The target is a Rap1a immunity protein domain-containing protein from Paraburkholderia.

Target sequence: MAVFATQIEGLKMRVSKFALALLTACFTLNASAEMTAAQYKLWAHTDNNSVYAAYITGTINALGWANGDLVSKKRPPLFCPPQNLAIGNQNVYPLLDQFFTNHPSISDDFPIGLAILRTLQAAFPC

Starting nanobody, numbered sequentially along the chain: QVQLVESGGGLVQAGGSLRLSCAASGSNIGDKYVGWYRQAPGKQRELVAAIVLKSIPFYADSVKGRFTLSRDNAKNTVYLQMNSLKPEDTAVYYCNVRSGGSYWGQGTQVTVSS

Computed backbone of the complex, before any changes:
Amino acid sequence: MAVFATQIEGLKMRVSKFALALLTACFTLNASAEMTAAQYKLWAHTDNNSVYAAYITGTINALGWANGDLVSKKRPPLFCPPQNLAIGNQNVYPLLDQFFTNHPSISDDFPIGLAILRTLQAAFPC
Amino acid sequence: QVQLVESGGGLVQAGGSLRLSCAASGSNIGDKYVGWYRQAPGKQRELVAAIVLKSIPFYADSVKGRFTLSRDNAKNTVYLQMNSLKPEDTAVYYCNVRSGGSYWGQGTQVTVSS
């Protein structure tokens, strides 16, 4: 009876640990769909990944719309670019590279969307 | 508190050159946003050129290849070299510095005759 009860509790603990490991693995696999600083740095040395260019374009556009929404509600915008300066991938890449140069302690897992926001705030302060 | 003085404007013939200066006092501008803007009569003020993140230049499409920004940190001054000037470059040119606030100079008139 005691040996059988120990085997059942041992199995119950192994199943529980296995389920927790699966949940942790699933959580870590799904923890970030966002492009990271490491992925950006690797991509900057290649010319063939339109997915990363689209991600950055989408981020820039979303931040532009967020700025416009804030201004329309008479709220402080996130950053203040000149109206006649088009901001796109070509002029954001040098700014983003300079941002990482200025912040060498940023982890490889740092979200590129936040890095773009901080870069635009530093480049175009209000 | 930053004070800005623009200078170097004047009358010039089309194809000529001018160099504008923006001298700052009250704060070091070596690591600040510095922009040159212009406003022609009846038009909105528009960006001409800016230097950001210490060293990254931006130019309006209308002036690319003709205008060049430079900075002299020892003199706390930013320059706009304007070459191949056109009548449509005629405007009042303003310096803008963003350093805990947005600061503007008085402006300097540039007139390009045809």
């Amino acid at each position: 009876m005691a040996v059988f009860a120990t085997q059942i509790e041992g199995l119950k603990m192994r199943v529980s640990k296995f389920a927790l490991a699966l949940l942790t693995a699933c959580f870590t696999l799904n923890a970030s769909a966002e492009m990271t600083a490491a992925q950006y740095k690797l991509w900057a040395h290649t010319d063939n990944n339109s997915v990363y260019a689209a991600y950055i374009t989408g981020t820039i556009n979303a931040l532009g719309w967020a700025n416009g929404d804030l201004v329309s509600k008479k709220r402080p915008p996130l950053f203040c670019p000149p109206q006649n300066l088009a901001i796109g991938n070509q002029n954001v890449y040098p700014l983003l590279d300079q941002f990482f140069t200025n912040h060498p302690s940023i982890s490889d897992d740092f979200p590129i969307g936040l890095a773009i926001l901080r870069t635009l705030q530093a480049a175009f302060p209000c | 508190q930053v004070q800005l003085v623009e200078s170097g404007g004047g009358l010039v013939q089309a194809g000529g050159s001018l160099r504008l200066s923006c001298a700052a006092s009250g704060s070091n501008i070596g690591d600040k946003y510095v922009g040159w803007y212009r406003q022609a009569p009846g038009k909105q003020r528009e960006l001409v050129a800016a230097i950001v993140l210490k060293s990254i230049p931006f130019y309006a499409d209308s002036v690319k290849g003709r205008f060049t920004l430079s900075r002299d940190n020892a003199k706390n001054t930013v320059y706009l070299q304007m070459n191949s000037l056109k009548p449509e470059d005629t405007a009042v040119y303003y310096c803008n510095v963003r350093s805990g606030g947005s600061y503007w100079g008085q402006g300097t008139q540039v007139t390009v005759s045809s």

All structures and binding changes below were predicted by computer, not measured.

## Mutant 1: Val52Met

As a result of Val52Met, predicted affinity fell sharply. The binder's Val52, in CDR2, had rested against the target's Ala123 and Phe124. The mutant could not be placed reliably, but a long methionine may not have fitted where the compact valine did.

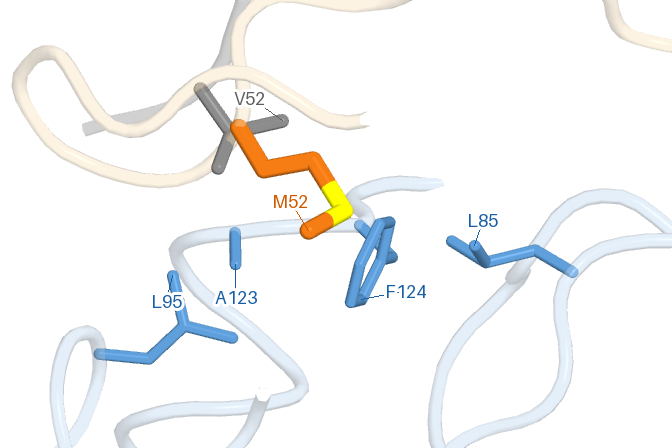
Val52Met laid onto the earlier pose near target Ala123 and Phe124, with the old side chain gray, the new one orange and target residues blue. Each close-up shows one of several predicted models, with close polar atoms joined by dashes; the text goes by what most predictions agree on, which may be fewer bonds.

## Mutant 2: Phe58Tyr+Arg98Tyr

The Phe58Tyr+Arg98Tyr mutant seemed, in the prediction, to bind far less strongly than the starting design. In CDR2, Phe58 had touched the target's Leu85, Asn91, Leu95 and Phe124. In CDR3, Arg98 had hydrogen-bonded to the target backbone at Cys80 and Pro125. No dependable complex emerged, and either replacement could have been responsible.

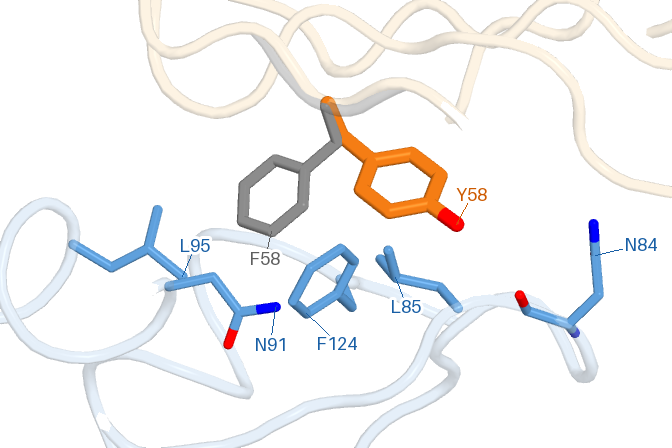
Phe58Tyr laid onto the earlier pose near target Leu85, Asn91, Leu95 and Phe124.

## Mutant 3: Tyr33Met+Arg98Lys

Once Tyr33Met+Arg98Lys was in the sequence, expected affinity was much lower. The binder's Tyr33, in CDR1, had lain against the target's Phe124 and Pro125. Methionine lacks its flat ring, while lysine keeps arginine's charge but not its broad hydrogen-bonding head. The binding mode became uncertain, and the two effects could not be separated.

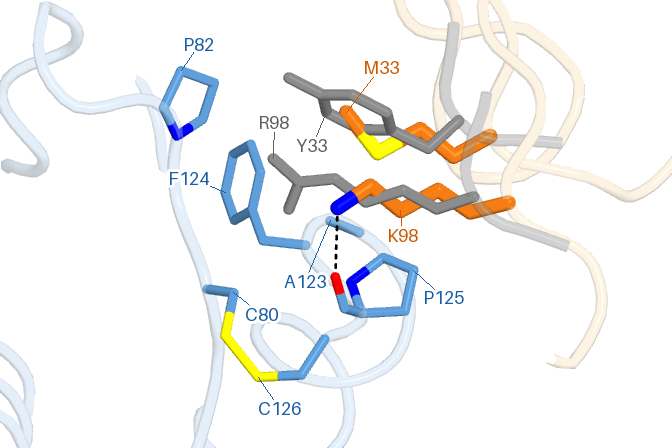
Tyr33Met+Arg98Lys near target Cys80, Phe124 and Pro125.

## Mutant 4: Ser55Asp+Ser99Asp

Under Ser55Asp+Ser99Asp, modelled binding was better. Ser55 in CDR2 had only grazed the target's Gln98, Ser99 in CDR3 had made no lasting contact, and neither aspartate engaged the target steadily. The binder's framework Leu47 also lost touch with target Leu85. The contacts did not explain the gain, which may have come from charge or loop shape. Both replacements were carried forward.

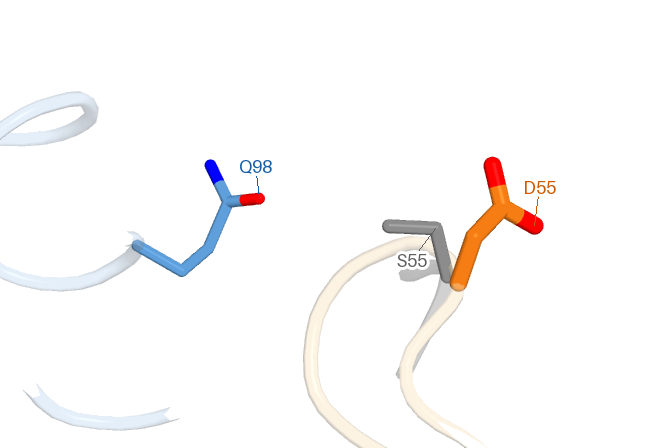
Ser55Asp near target Gln98.

## Mutant 5: Tyr33Trp+Leu53Tyr

Introducing Tyr33Trp+Leu53Tyr greatly lowered predicted affinity relative to the best design so far. Leu53, in CDR2, had nestled among the target's helical residues Leu95, Gln98, Ala122 and Ala123, with Tyr33 against Phe124 and Pro125. Both replacements added bulk, so crowding was plausible at either site, but there was no trustworthy complex to inspect.

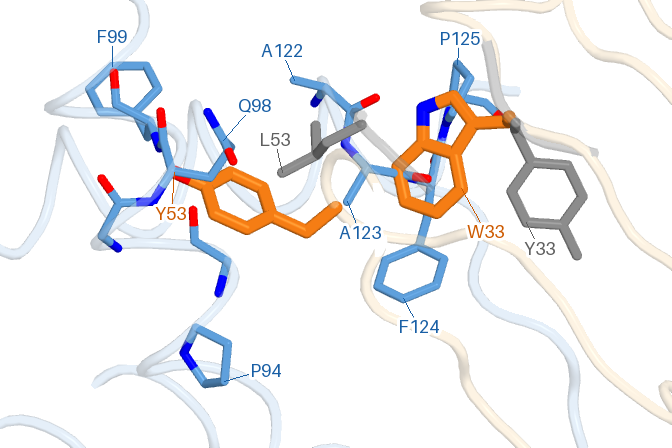
Tyr33Trp+Leu53Tyr laid onto the earlier pose near target Leu95, Gln98, Ala122, Phe124 and Pro125.

## Mutant 6: Ile56Leu

With Ile56Leu, the computed verdict for binding was impairment. This CDR2 position touched the target's Pro94, Leu95 and Gln98 both before and after. Elsewhere, the binder's Glu46 reached target Asn84, and its Leu53 gained a backbone hydrogen bond with target Asn102. However, Tyr33 and Phe58 both lost the target's Phe124, which may have outweighed those gains in this background.

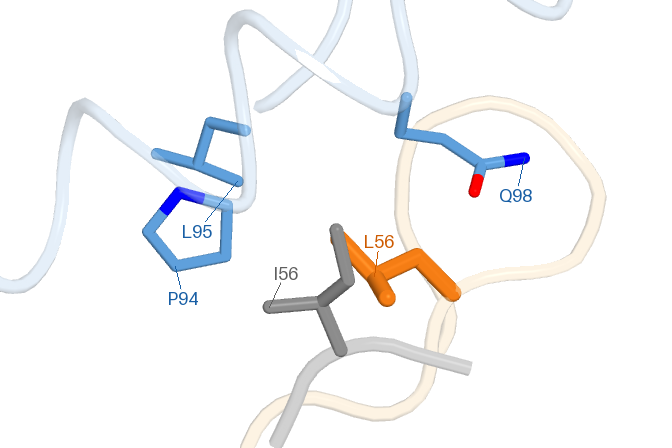
Ile56Leu near target Pro94, Leu95 and Gln98.

## Mutant 7: Tyr33Ile

As a result of Tyr33Ile, predicted affinity dropped steeply. The contacts with the target's Phe124 and Pro125 gave way to an unsettled binding mode. This single replacement suggested that hydrophobicity alone was not enough here, perhaps because tyrosine's flat face suits a proline ring.

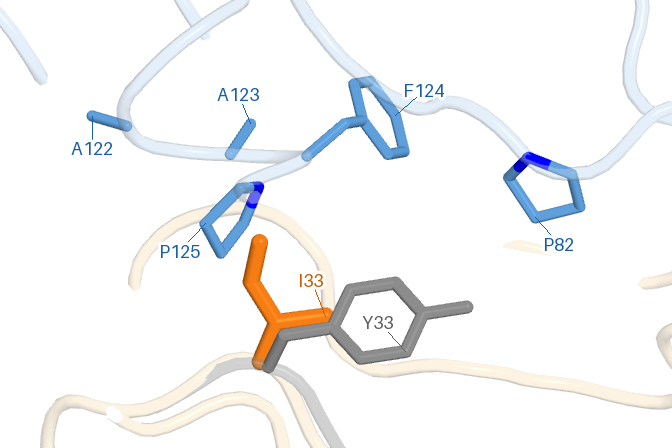
Tyr33Ile laid onto the earlier pose near target Phe124 and Pro125.

## Mutant 8: Val52Met

Val52Met, now alongside the two aspartates, was predicted to bind far less strongly than the best design so far. Again no reliable placement was found, consistent with limited room beside the target's Ala123 and Phe124.

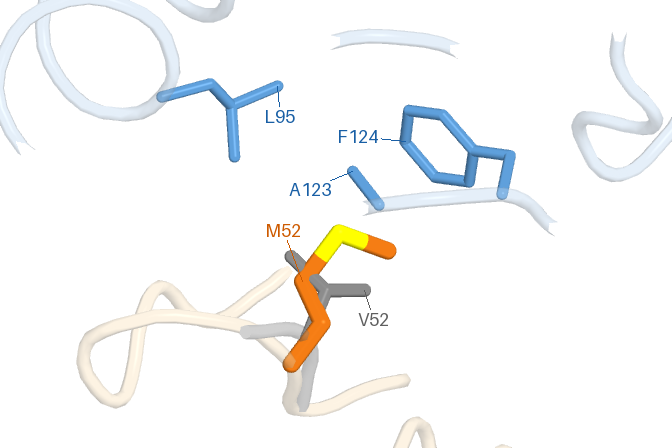
Val52Met laid onto the earlier pose near target Leu95, Ala123 and Phe124.

## Mutant 9: Val52Tyr

Once Val52Tyr was in the sequence, expected affinity was far lower. The complex could not be modelled convincingly. Like methionine, the aromatic ring was probably too large for valine's place against the target's Ala123 and Phe124.

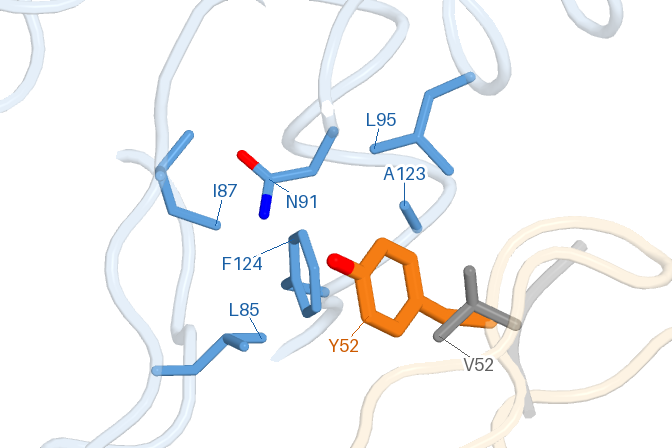
Val52Tyr laid onto the earlier pose near target Leu95, Ala123 and Phe124.

## Mutant 10: Leu53Arg

Under Leu53Arg, modelled binding was much worse. Leucine had filled a largely nonpolar spot lined by the target's Leu95, Gln98, Ala122 and Ala123. The mutant's position was uncertain, but a long, charged side chain would probably be costly to bury there.

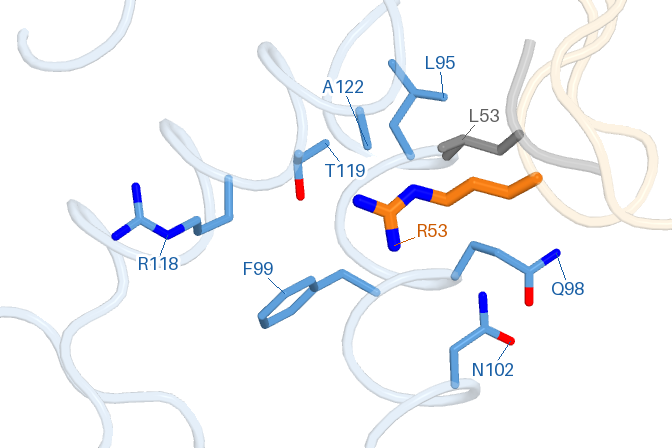
Leu53Arg near target Leu95, Gln98, Phe99 and Ala122.

## Mutant 11: Arg98Trp

Introducing Arg98Trp severely lowered predicted affinity. The binder's arginine had leaned on the target's Pro125 while hydrogen-bonding to the backbone there and at Cys80. Tryptophan offers a broad surface but probably could not bridge those backbone groups, and no credible complex resulted.

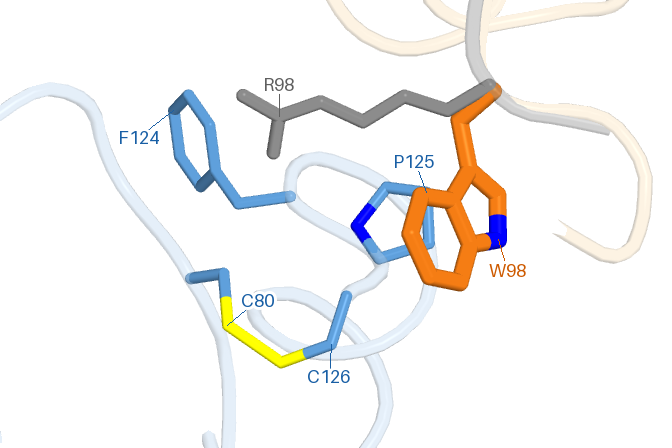
Arg98Trp laid onto the earlier pose near target Cys80, Pro125 and Cys126.

## Mutant 12: Phe58Ile

With Phe58Ile, the computed verdict for binding was improvement. Isoleucine kept the ring's contacts with the target's Leu85 and Phe124 but gave up Asn91 and Leu95. The binder's Glu46 gained target Asn84, while its Tyr33 lost Phe124. A smaller hydrophobic side chain may have let the surfaces settle together more easily, though the contacts did not establish this. Ile58 was carried forward.

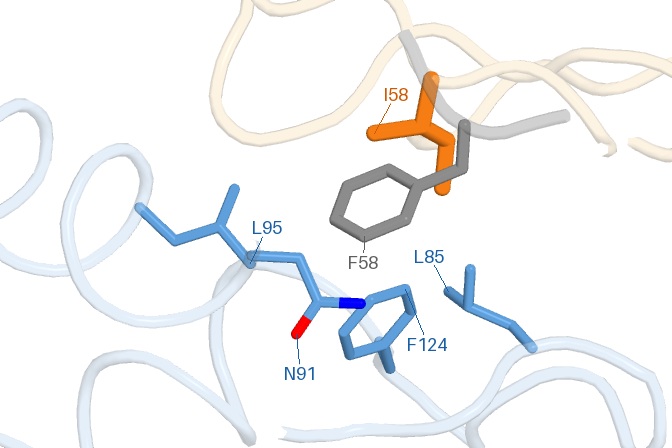
Phe58Ile near target Leu85, Asn91, Leu95 and Phe124.

## Mutant 13: Ile56Leu

As a result of Ile56Leu, now in the Ile58 background, predicted affinity increased. Leucine retained the contacts with the target's Leu95 and Gln98, and the binder's Leu53 gained a backbone hydrogen bond with target Asn102. That bond had also appeared in mutant 6, but this time no contact with Phe124 was lost. The value of Leu56 therefore appeared to depend on the residue at position 58. It was carried forward.

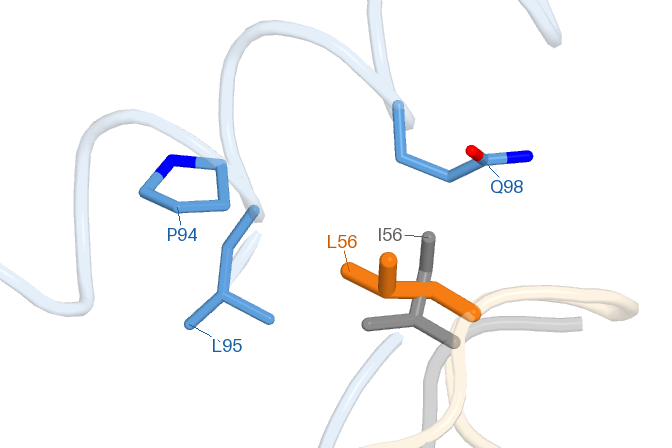
Ile56Leu near target Pro94, Leu95 and Gln98.

## Mutant 14: Val52Ile

The Val52Ile mutant seemed, in the prediction, to bind less strongly than the best design so far. Valine by now touched only the target's Ala123. Isoleucine reached Phe124 as well, but the binder's Leu56 lost target Leu95. Even one extra carbon may have nudged CDR2 out of place.

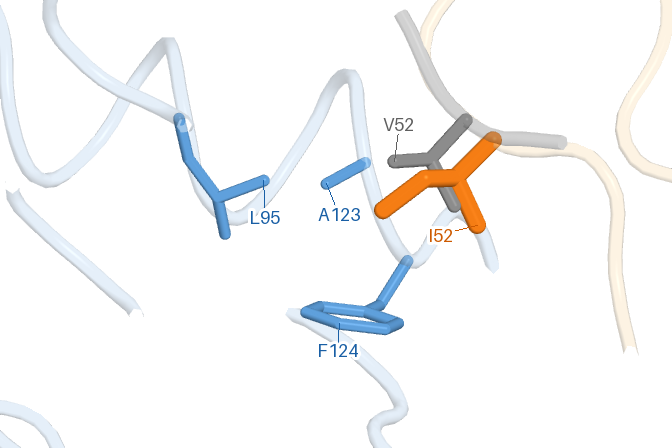
Val52Ile near target Leu95, Ala123 and Phe124.

## Mutant 15: Arg98Asn

Once Arg98Asn was in the sequence, expected affinity was much lower, and the complex was poorly defined. Asparagine can donate hydrogen bonds but was probably too short to reach the target backbone at Cys80 and Pro125. Together with tryptophan, it suggested a need for both arginine's reach and its polar head.

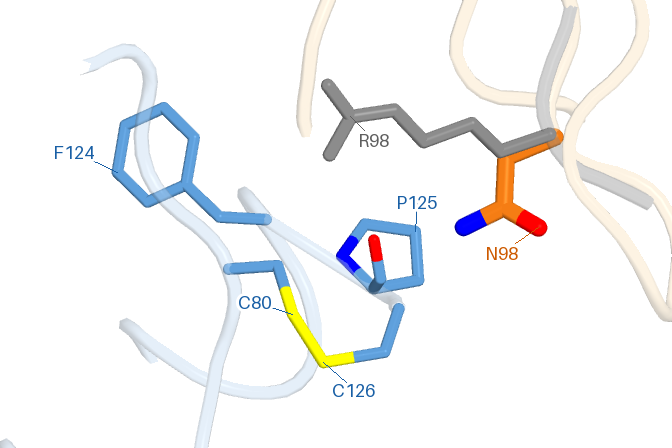
Arg98Asn laid onto the earlier pose near target Cys80 and Pro125.

## Mutant 16: Val52Ala+Leu56Val

Under Val52Ala+Leu56Val, modelled binding was far worse. Ala52 still met the target's Ala123, and Val56 added Pro94 to Leu95 and Gln98. The binder's Tyr33 and Ile58 also picked up target Phe124 and Leu85, respectively, but Leu53 lost its backbone hydrogen bond with Asn102. Shrinking both side chains may have loosened the fit despite the added contacts, though neither could be blamed alone.

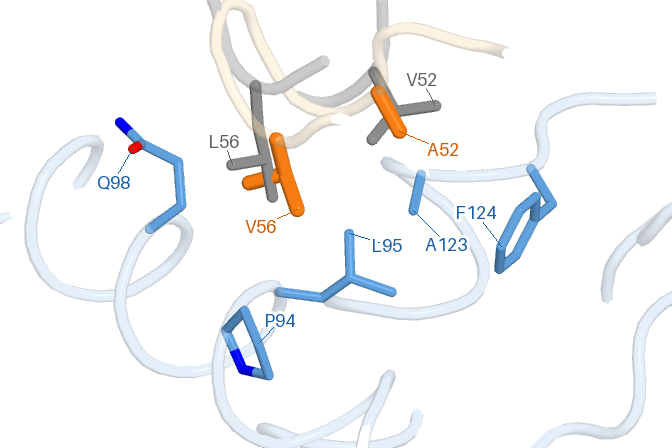
Val52Ala+Leu56Val near target Pro94, Leu95, Gln98 and Ala123.

## Mutant 17: Ser102Met

Introducing Ser102Met left predicted affinity about the same. The CDR3 serine had just brushed the target's Cys126, whereas methionine lay against Cys80, and the binder's framework Tyr37 regained target Pro82. These apparently peripheral contacts brought no clear benefit, and the replacement was not kept.

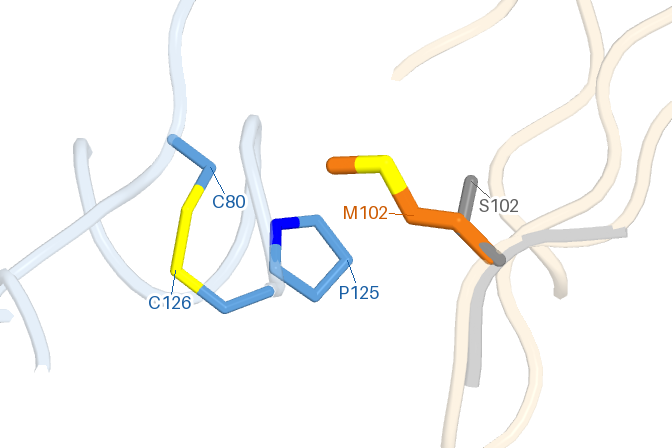
Ser102Met near target Cys80, Pro125 and Cys126.

## Mutant 18: Leu56Val

With Leu56Val alone, the computed verdict for binding was impairment. The shorter side chain kept the target's Gln98 but lost Leu95, probably weakening the hydrophobic contact with that helix. The decline was milder than in mutant 16, suggesting that Val52Ala had added to the loss there.

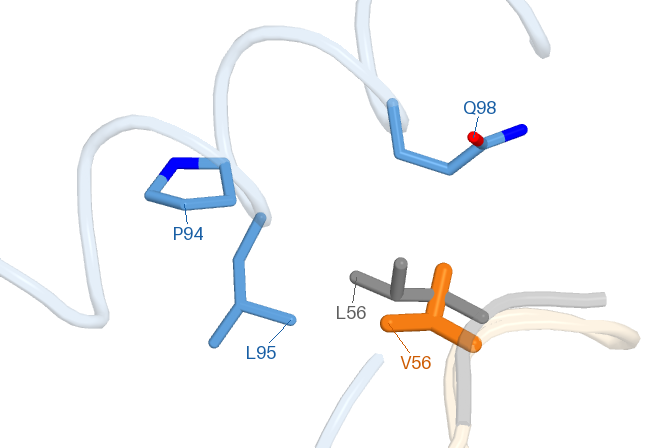
Leu56Val near target Pro94, Leu95 and Gln98.

## The resulting design

The best design overall was mutant 13, carrying Ser55Asp+Ile56Leu+Phe58Ile+Ser99Asp. It was predicted to bind far better than the starting nanobody, with a confidently modelled interface.

Final sequence: QVQLVESGGGLVQAGGSLRLSCAASGSNIGDKYVGWYRQAPGKQRELVAAIVLKDLPIYADSVKGRFTLSRDNAKNTVYLQMNSLKPEDTAVYYCNVRDGGSYWGQGTQVTVSS

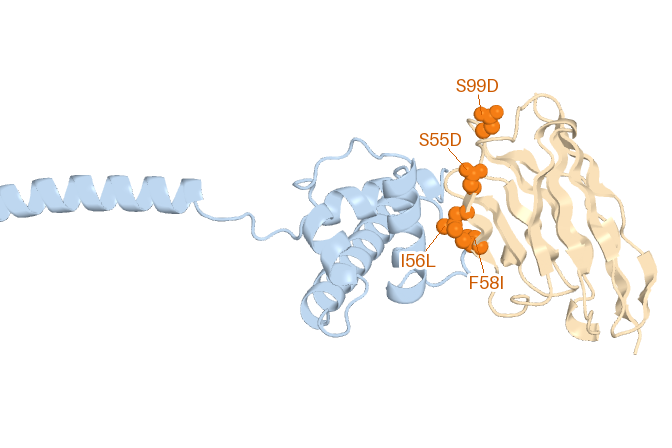
The whole final complex, with the target pale blue, the binder pale orange and side chains that differ from the start as orange spheres.

## What the target wants

The predictions favored closely fitted, aliphatic CDR2 side chains against the target's helices and neighboring Phe124. Binder position 52 did best as valine against Ala123. Position 53 suited leucine among Leu95, Gln98, Ala122 and Ala123, with a backbone hydrogen bond to Asn102. Isoleucine at 58 lay against Phe124, and leucine at 56, against Leu95 and Gln98, helped only once that isoleucine was present.

At the target's loops, the predictions favored keeping the binder's Tyr33 against Pro125 and its Arg98 bonded to the backbone of Cys80 and Pro125. Framework Glu46 and Leu47 met target Asn84, with Leu47 also touching Pro82, but neither was varied. The aspartates at binder positions 55 and 99 were favored as a pair, for reasons that remained unclear.

The predictions argued against enlarging binder position 52, placing arginine at 53, shortening 56, or replacing Tyr33 or Arg98. Extra contacts alone were a poor guide, since several mutants gained them with no improvement in predicted binding.